# Side-chain recognition between a nanobody and an Asgard Sm protein

The target was an Sm domain-containing protein from the Asgard group.

Target sequence: MPIKALEQQLNDIVSIKLKDQRIFRGRLTRCDMYMNLTLVDAEELEEENTKAKYGQVLIRGNNILWIQIPE

Starting nanobody, numbered sequentially along its chain: QVQLVETGGGLVQAGGSLRLSCAASGRTSGLLLMAWFRQAPGTEREFVALISRRGATYYADSVKGRFVISRDNDKNMAYLQMNSLKSEDTAIYYCGAAHRFRIGKELTPEGYSYWGQGTQVTVSS

Backbone model:
Amino acid sequence: MPIKALEQQLNDIVSIKLKDQRIFRGRLTRCDMYMNLTLVDAEELEEENTKAKYGQVLIRGNNILWIQIPE
Amino acid sequence: QVQLVETGGGLVQAGGSLRLSCAASGRTSGLLLMAWFRQAPGTEREFVALISRRGATYYADSVKGRFVISRDNDKNMAYLQMNSLKSEDTAIYYCGAAHRFRIGKELTPEGYSYWGQGTQVTVSS
């Protein structure tokens, strides 16, 4: 499992899609060996629009479909 | 929307070396992962190595210590330096790329959105 590739995105803004189809965007501040993630200044997105804002979101690694970096 | 072109394949004797290149063009900003896979006749495409945008690498056990993947983001290139080649390294080598880190798929072809045409590597004894 190439966790080091994901750890290199610490302190970057990322977008994350979950298995339940929700999308979150925020600054990645923690990634553990199980791919549990912490985002700060996080937003839930719907059709690229902000649906809700959160201060901090903890995401369980087993709920993640994909992670991307903004262009 | 991303095109990949592999070069550098050829015929080489066992124990020898080759360097493969993969040139990416098109919408290359944000390519998170680039990888090499290979396929011998009658087999599935198998993972060889990957490299992240910031240089983290991961290798299949069968090539560790012999192959080195590298990447030049300014030139949109990935490279595979293959040393100490063996006959079992004979295959078509494919470059793959993705904008997304697809959890659980990174070591499989399903983790990658773009592919090159492949370049043949043949290792003779």

All structures and binding outcomes described here are computed predictions, with no affinity measurements behind them.

Step 1. The mutation R100N shortened a CDR3 arginine that lay against target W66 and Q68 and hydrogen-bonded to Q68. Predicted affinity fell, and the starting design remained the baseline. The variant could not be placed reliably on the target, so its contacts were unknown. Asparagine can form hydrogen bonds, but it probably lacked the reach to serve both strand residues as arginine had.

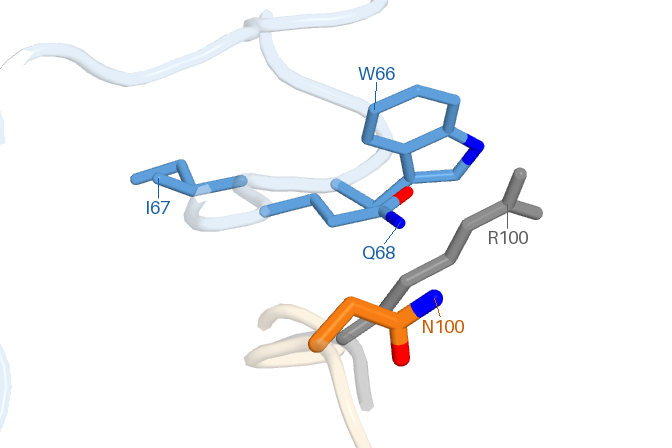
Close-up of R100N with target W66, I67 and Q68, showing the old side chain in gray, the new one in orange and the target's residues in blue. The close-ups each come from a single predicted structure, whose polar contacts are dashed; some don't hold up in repeat predictions, and the text doesn't count them.

Step 2. In CDR2, S52Y replaced a serine that touched A5 and hydrogen-bonded to Q8 on the target's helix. The modelled interaction got stronger, and Y52 entered the baseline. The tyrosine kept the A5 contact and exchanged the Q8 bond for one to the backbone of target P2. Nanobody F101 and L107 gained contacts with target I3 and P2, respectively, while R54 and A56 lost some hold on the helix. A ring may have covered this surface more fully than serine could.

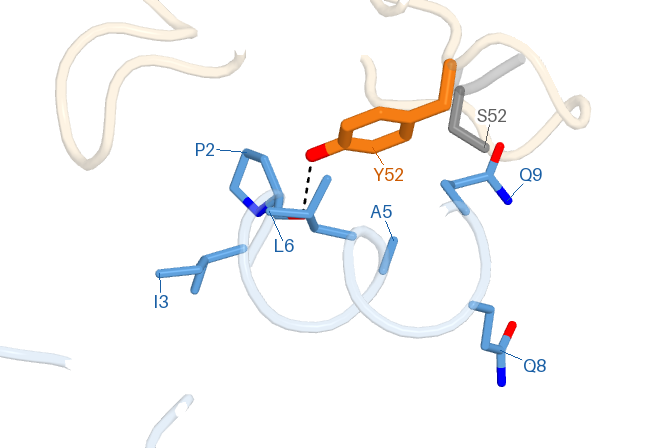
S52Y beside target P2, A5 and Q8.

Step 3. A56V enlarged a CDR2 alanine that only grazed target A5. The mutation was predicted to weaken binding and was dropped. Valine rested against target K4, but nanobody Y52 and Y58 lost their interactions with target P2, and F101 left target I3. Branching so close to the backbone may have shifted the loop unfavorably along the helix.

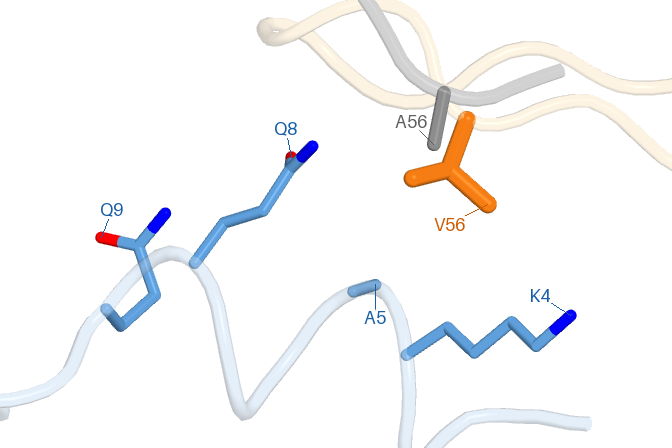
A56V with target K4, A5 and Q8.

Step 4. R100L put leucine in place of the CDR3 arginine that engaged target W66 and Q68. Predicted affinity fell sharply, leaving the baseline as it was. No dependable bound arrangement emerged. Leucine offered a nonpolar surface but had no charge or side-chain hydrogen-bond donor, which suggested that hydrophobicity alone was insufficient here.

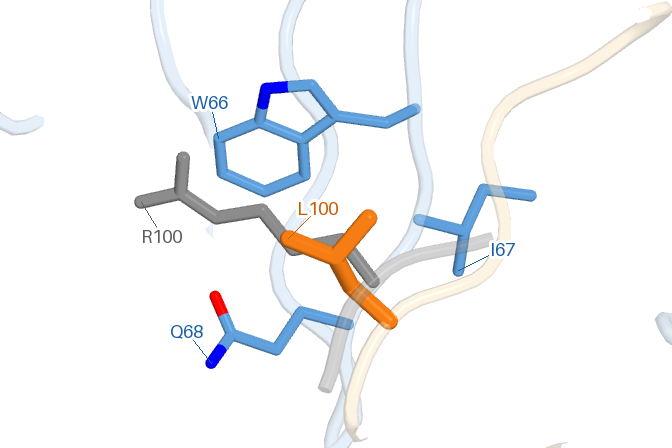
R100L next to target W66, I67 and Q68.

Step 5. The CDR1 mutation L32F changed a leucine that made only marginal contact with target Q9 and I67. It was predicted to strengthen binding and was carried forward. Phenylalanine settled against target Q9, I67 and I69, its flat ring apparently filling space between helix and strand. Nanobody R54 and A56 regained contacts with target Q8 and K4, respectively, although Y52 lost its hydrogen bond to target P2, and Y58 and F101 gave up some packing.

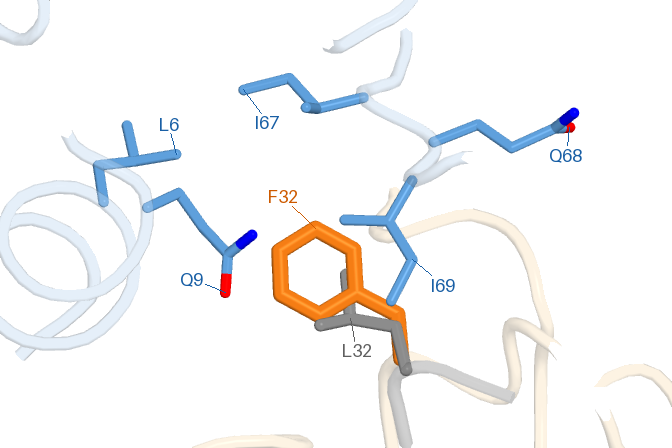
L32F among target L6, Q9, I67, Q68 and I69.

Step 6. F32I exchanged that ring, which touched target Q9, I67 and I69, for a branched aliphatic side chain. The modelled interaction got weaker, so F32 stayed. Isoleucine retained only the contact with target I69. It was probably too short, and of an unsuitable shape, to span the gap to the helix.

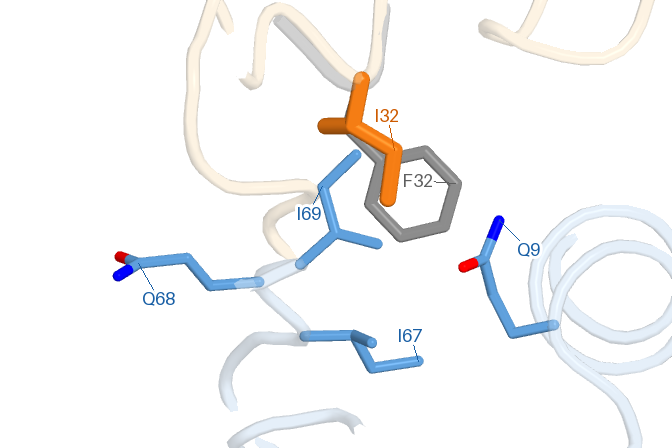
F32I with target Q9, I67 and I69.

Step 7. In CDR2, R53I replaced an arginine that leaned on target I69. Predicted affinity rose substantially, and I53 joined Y52 and F32 in the baseline. The isoleucine itself merely brushed target Q9 and I69. Nanobody F32 gained contact with target Q68, while S29 left target E71 and R54 lost a hydrogen bond to the backbone of target Q8. These contacts did not explain so large an effect, though removing a long, charged side chain from beside a nonpolar patch may have helped.

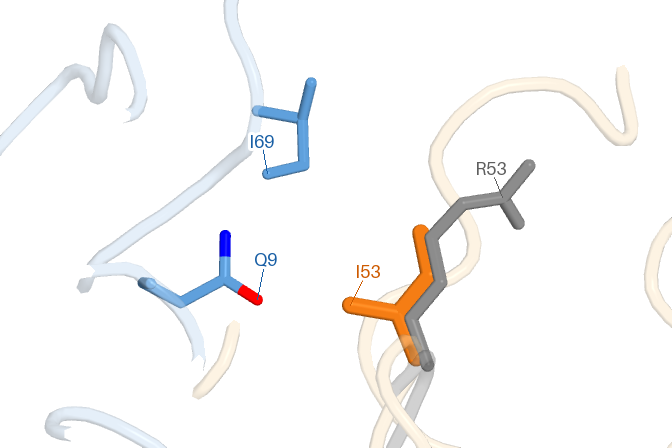
R53I near target Q9 and I69.

Step 8. F101L altered a CDR3 phenylalanine that touched target P2 and formed a backbone-to-backbone hydrogen bond with target I67. Predicted affinity was essentially unchanged, and the baseline kept F101. Leucine preserved both interactions, with small packing changes elsewhere. The ring seemed dispensable, since the hydrogen bond belonged to the main chain and another hydrophobic side chain could cover the proline.

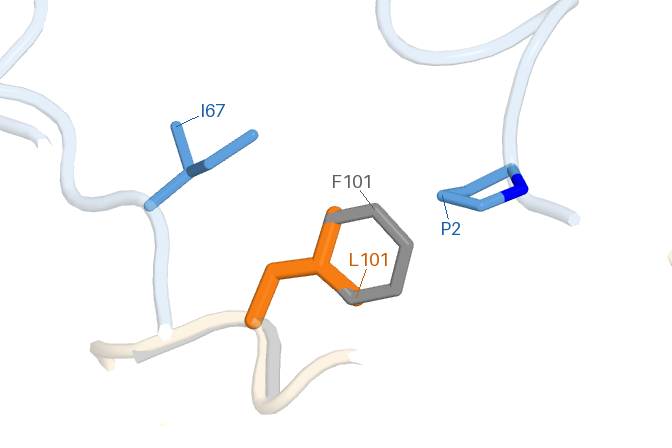
F101L alongside target P2 and I67.

Step 9. F32L restored the original CDR1 leucine where phenylalanine now lay against target Q9, Q68 and I69. This reversal was predicted to weaken binding and was not retained. Leucine reached target Q68 and I69 but missed Q9, and nanobody R54 and A56 lost interactions with the helix. As with isoleucine, the smaller side chain appeared unable to bridge helix and strand.

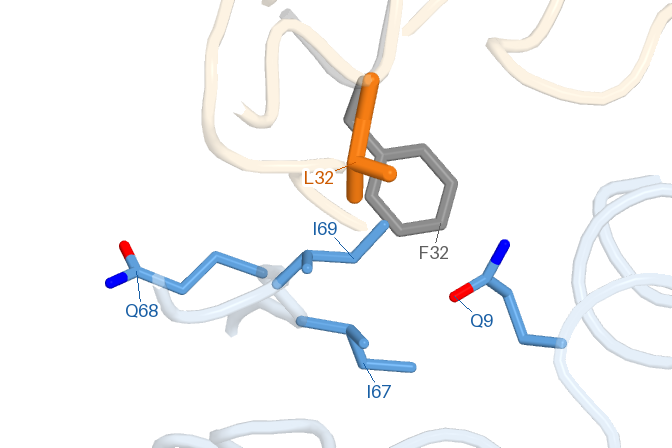
F32L with target Q9, Q68 and I69.

Step 10. The mutation R102K swapped one basic residue for another at a CDR3 position that scarcely reached target L65 and W66. The modelled interaction held steady, and the baseline stood. Lysine made equally faint contact with the same residues. The guanidinium group evidently added little here, although the need for a positive charge went untested.

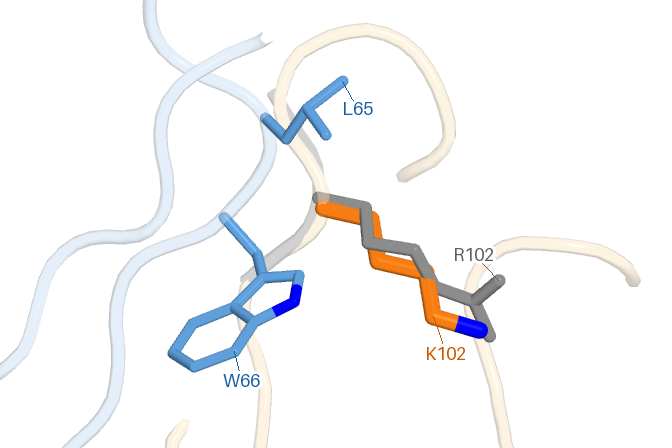
R102K beside target L65 and W66.

Step 11. R54G removed a CDR2 side chain that rested on target Q8 and formed a salt bridge with target D12; the residue's backbone also hydrogen-bonded to Q8. Predicted affinity barely moved, and R54 remained in the baseline. Glycine kept the backbone bond, and neighboring G55 added its own to target Q8. Either the salt bridge was worth little, as is common for exposed ion pairs, or the new bond compensated for it.

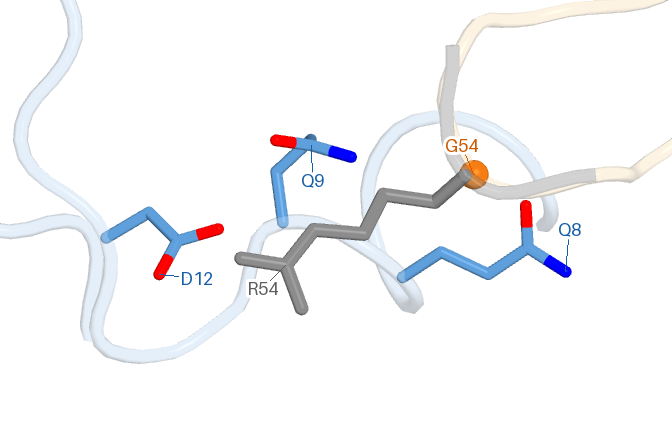
R54G with target Q8, Q9 and D12.

Step 12. A56L lengthened the CDR2 alanine, which by then touched target K4 and bonded to target Q8 through its backbone. The mutation was predicted to leave binding about the same and was not adopted. Leucine lay against target K4 and A5, and nanobody F101 reached target L6, but the backbone bonds from nanobody positions 54 and 56 to Q8 disappeared. Added packing may have offset lost hydrogen bonding. Bulk alone therefore seemed an unlikely cause of valine's result, although the baselines differed.

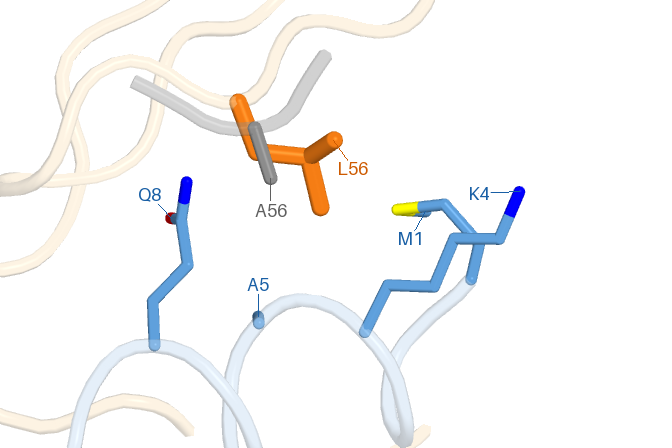
A56L against target K4, A5 and Q8.

Step 13. Y52F removed the hydroxyl from the CDR2 tyrosine that sat on target A5. There was no appreciable change in predicted affinity, and the baseline kept tyrosine. Phenylalanine held the same contact, with minor adjustments in CDR1 and CDR2. This suggested that the ring was the useful feature, consistent with the earlier loss of the hydrogen bond to target P2.

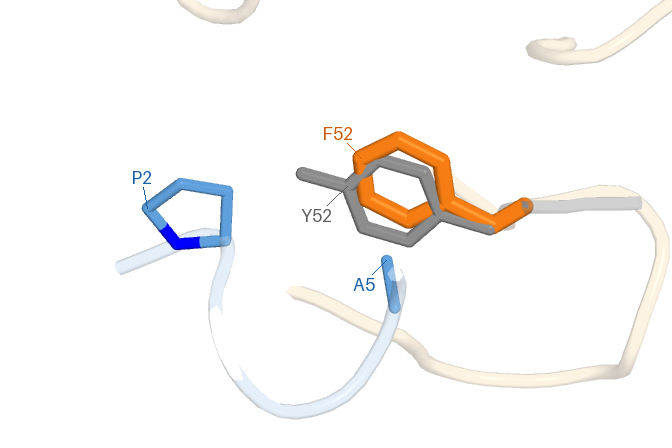
Y52F near target P2 and A5.

Step 14. In CDR3, I103V trimmed an isoleucine that contacted target M35 and I64 and paired its backbone with that of target L65. The modelled interaction stayed about as strong, so the baseline was unaltered. Valine lost target I64 but preserved the M35 contact and the backbone bond, while nanobody A56 and F101 picked up target A5 and I67, respectively. A slightly smaller hydrophobic group apparently sufficed.

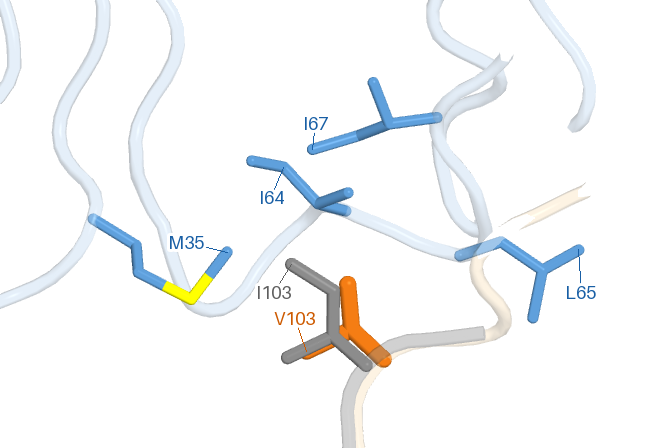
I103V with target M35, I64 and L65.

Step 15. R100D reversed the charge of the CDR3 residue that lay on target W66 and hydrogen-bonded to target Q68. The mutation was predicted to weaken binding greatly and was discarded. The model offered no trustworthy placement of the variant. Aspartate, like asparagine and leucine, lacked arginine's length and positive charge, and a carboxylate would be a poor partner for the electron-rich face of tryptophan.

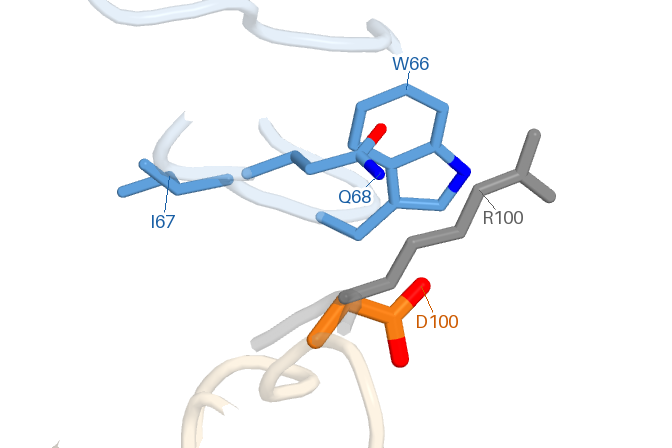
R100D beside target W66, I67 and Q68.

Step 16. F32W enlarged the CDR1 ring that contacted target Q9, Q68 and I69. Predicted affinity fell steeply, and phenylalanine stayed in the baseline. Tryptophan kept those contacts and also reached target L6 and I67, so the wider footprint did not account for the result. The larger indole may have crowded the site or buried its polar NH without a partner.

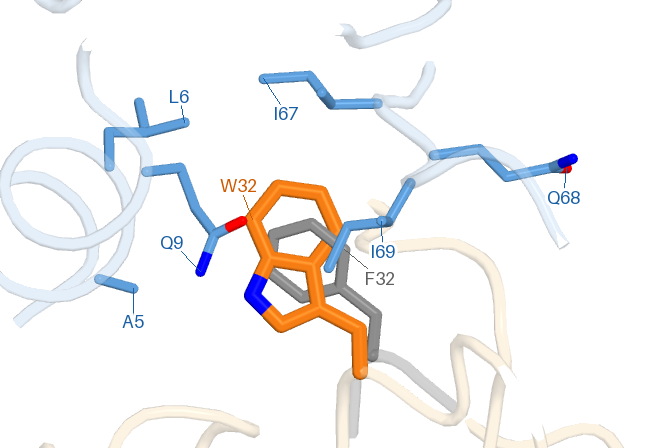
F32W among target L6, Q9, I67, Q68 and I69.

Step 17. I103L moved the branch point of the CDR3 isoleucine that touched target M35 and I64 and made a backbone bond with target L65. Predicted binding was little affected, and I103 was kept. Leucine contacted target M35, I64 and I67 but no longer showed the L65 bond, while nanobody F101 gained packing on target I67. The nonpolar patch seemed to accept several aliphatic shapes, with extra packing perhaps covering for the missing bond.

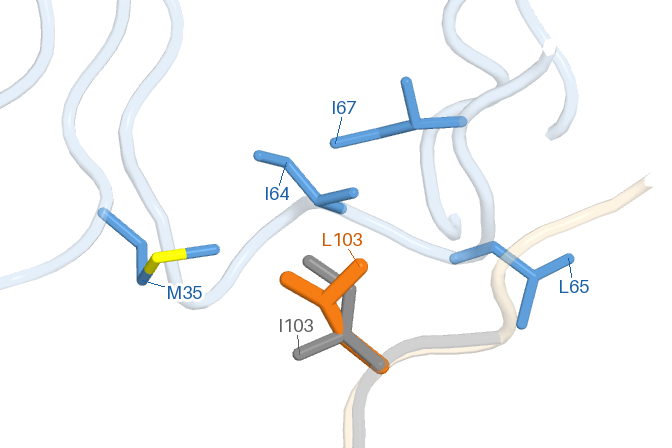
I103L with target M35, I64, L65 and I67.

Step 18. F32Y added a hydroxyl to the CDR1 phenylalanine lying against target Q9, Q68 and I69. The modelled interaction got much weaker, and the mutation was rejected. Tyrosine still touched target Q9 and I69 but lost Q68, and nanobody A56 slipped away from target K4. The hydroxyl formed no hydrogen bond to the target and probably brought unwanted length and polarity into a snug site.

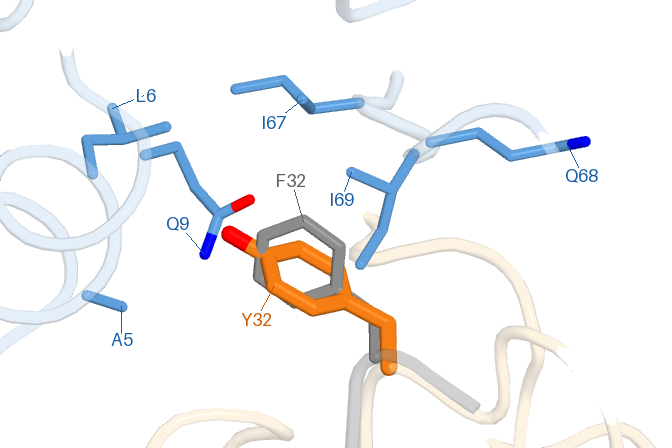
F32Y among target L6, Q9, I67, Q68 and I69.

The best design overall was the baseline reached in step 7, carrying L32F, S52Y and R53I. Its predicted affinity was far higher than that of the starting nanobody, and its interface was modelled with confidence.

Final nanobody sequence: QVQLVETGGGLVQAGGSLRLSCAASGRTSGLFLMAWFRQAPGTEREFVALIYIRGATYYADSVKGRFVISRDNDKNMAYLQMNSLKSEDTAIYYCGAAHRFRIGKELTPEGYSYWGQGTQVTVSS

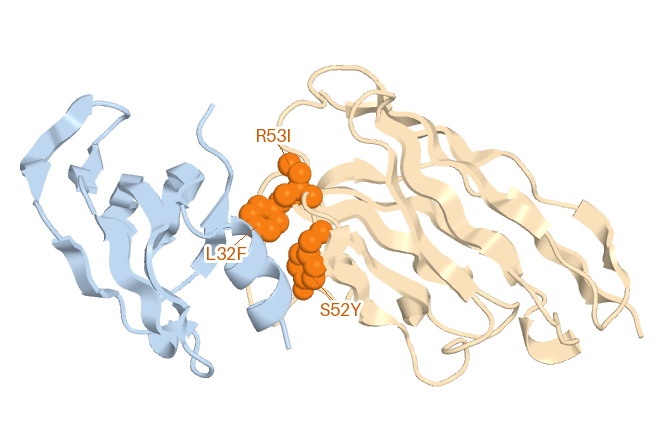
The whole final complex, with the target in pale blue, the nanobody in pale orange and the side chains that differ from the start as orange spheres.

The predictions favored a binder that held both the target's N-terminal helix and its L65 to Q68 strand, with nanobody positions 32 and 100 the most selective of those tested. Position 32 needed phenylalanine against target Q9, Q68 and I69; leucine and isoleucine lowered predicted affinity, and tyrosine and tryptophan lowered it greatly. Position 100 needed arginine's long, positive, hydrogen-bonding side chain at target W66 and Q68, with asparagine and especially leucine and aspartate to be avoided.

In CDR2, the models preferred an aromatic ring at position 52 over target A5, and strongly preferred isoleucine to arginine at position 53 near target I69. Position 56, beside target K4, accepted alanine or leucine, whereas valine was disfavored. CDR3 positions 101 and 103 supplied backbone bonds to the target strand and tolerated the hydrophobic alternatives tried against target P2 and M35. Position 102 took either arginine or lysine. The salt bridge from nanobody R54 to target D12 appeared replaceable, while that from nanobody R27 to target E71 in the final model was never tested. Overall, the predictions favored side chains matched in shape and polarity to each site over those that simply touched more of the target.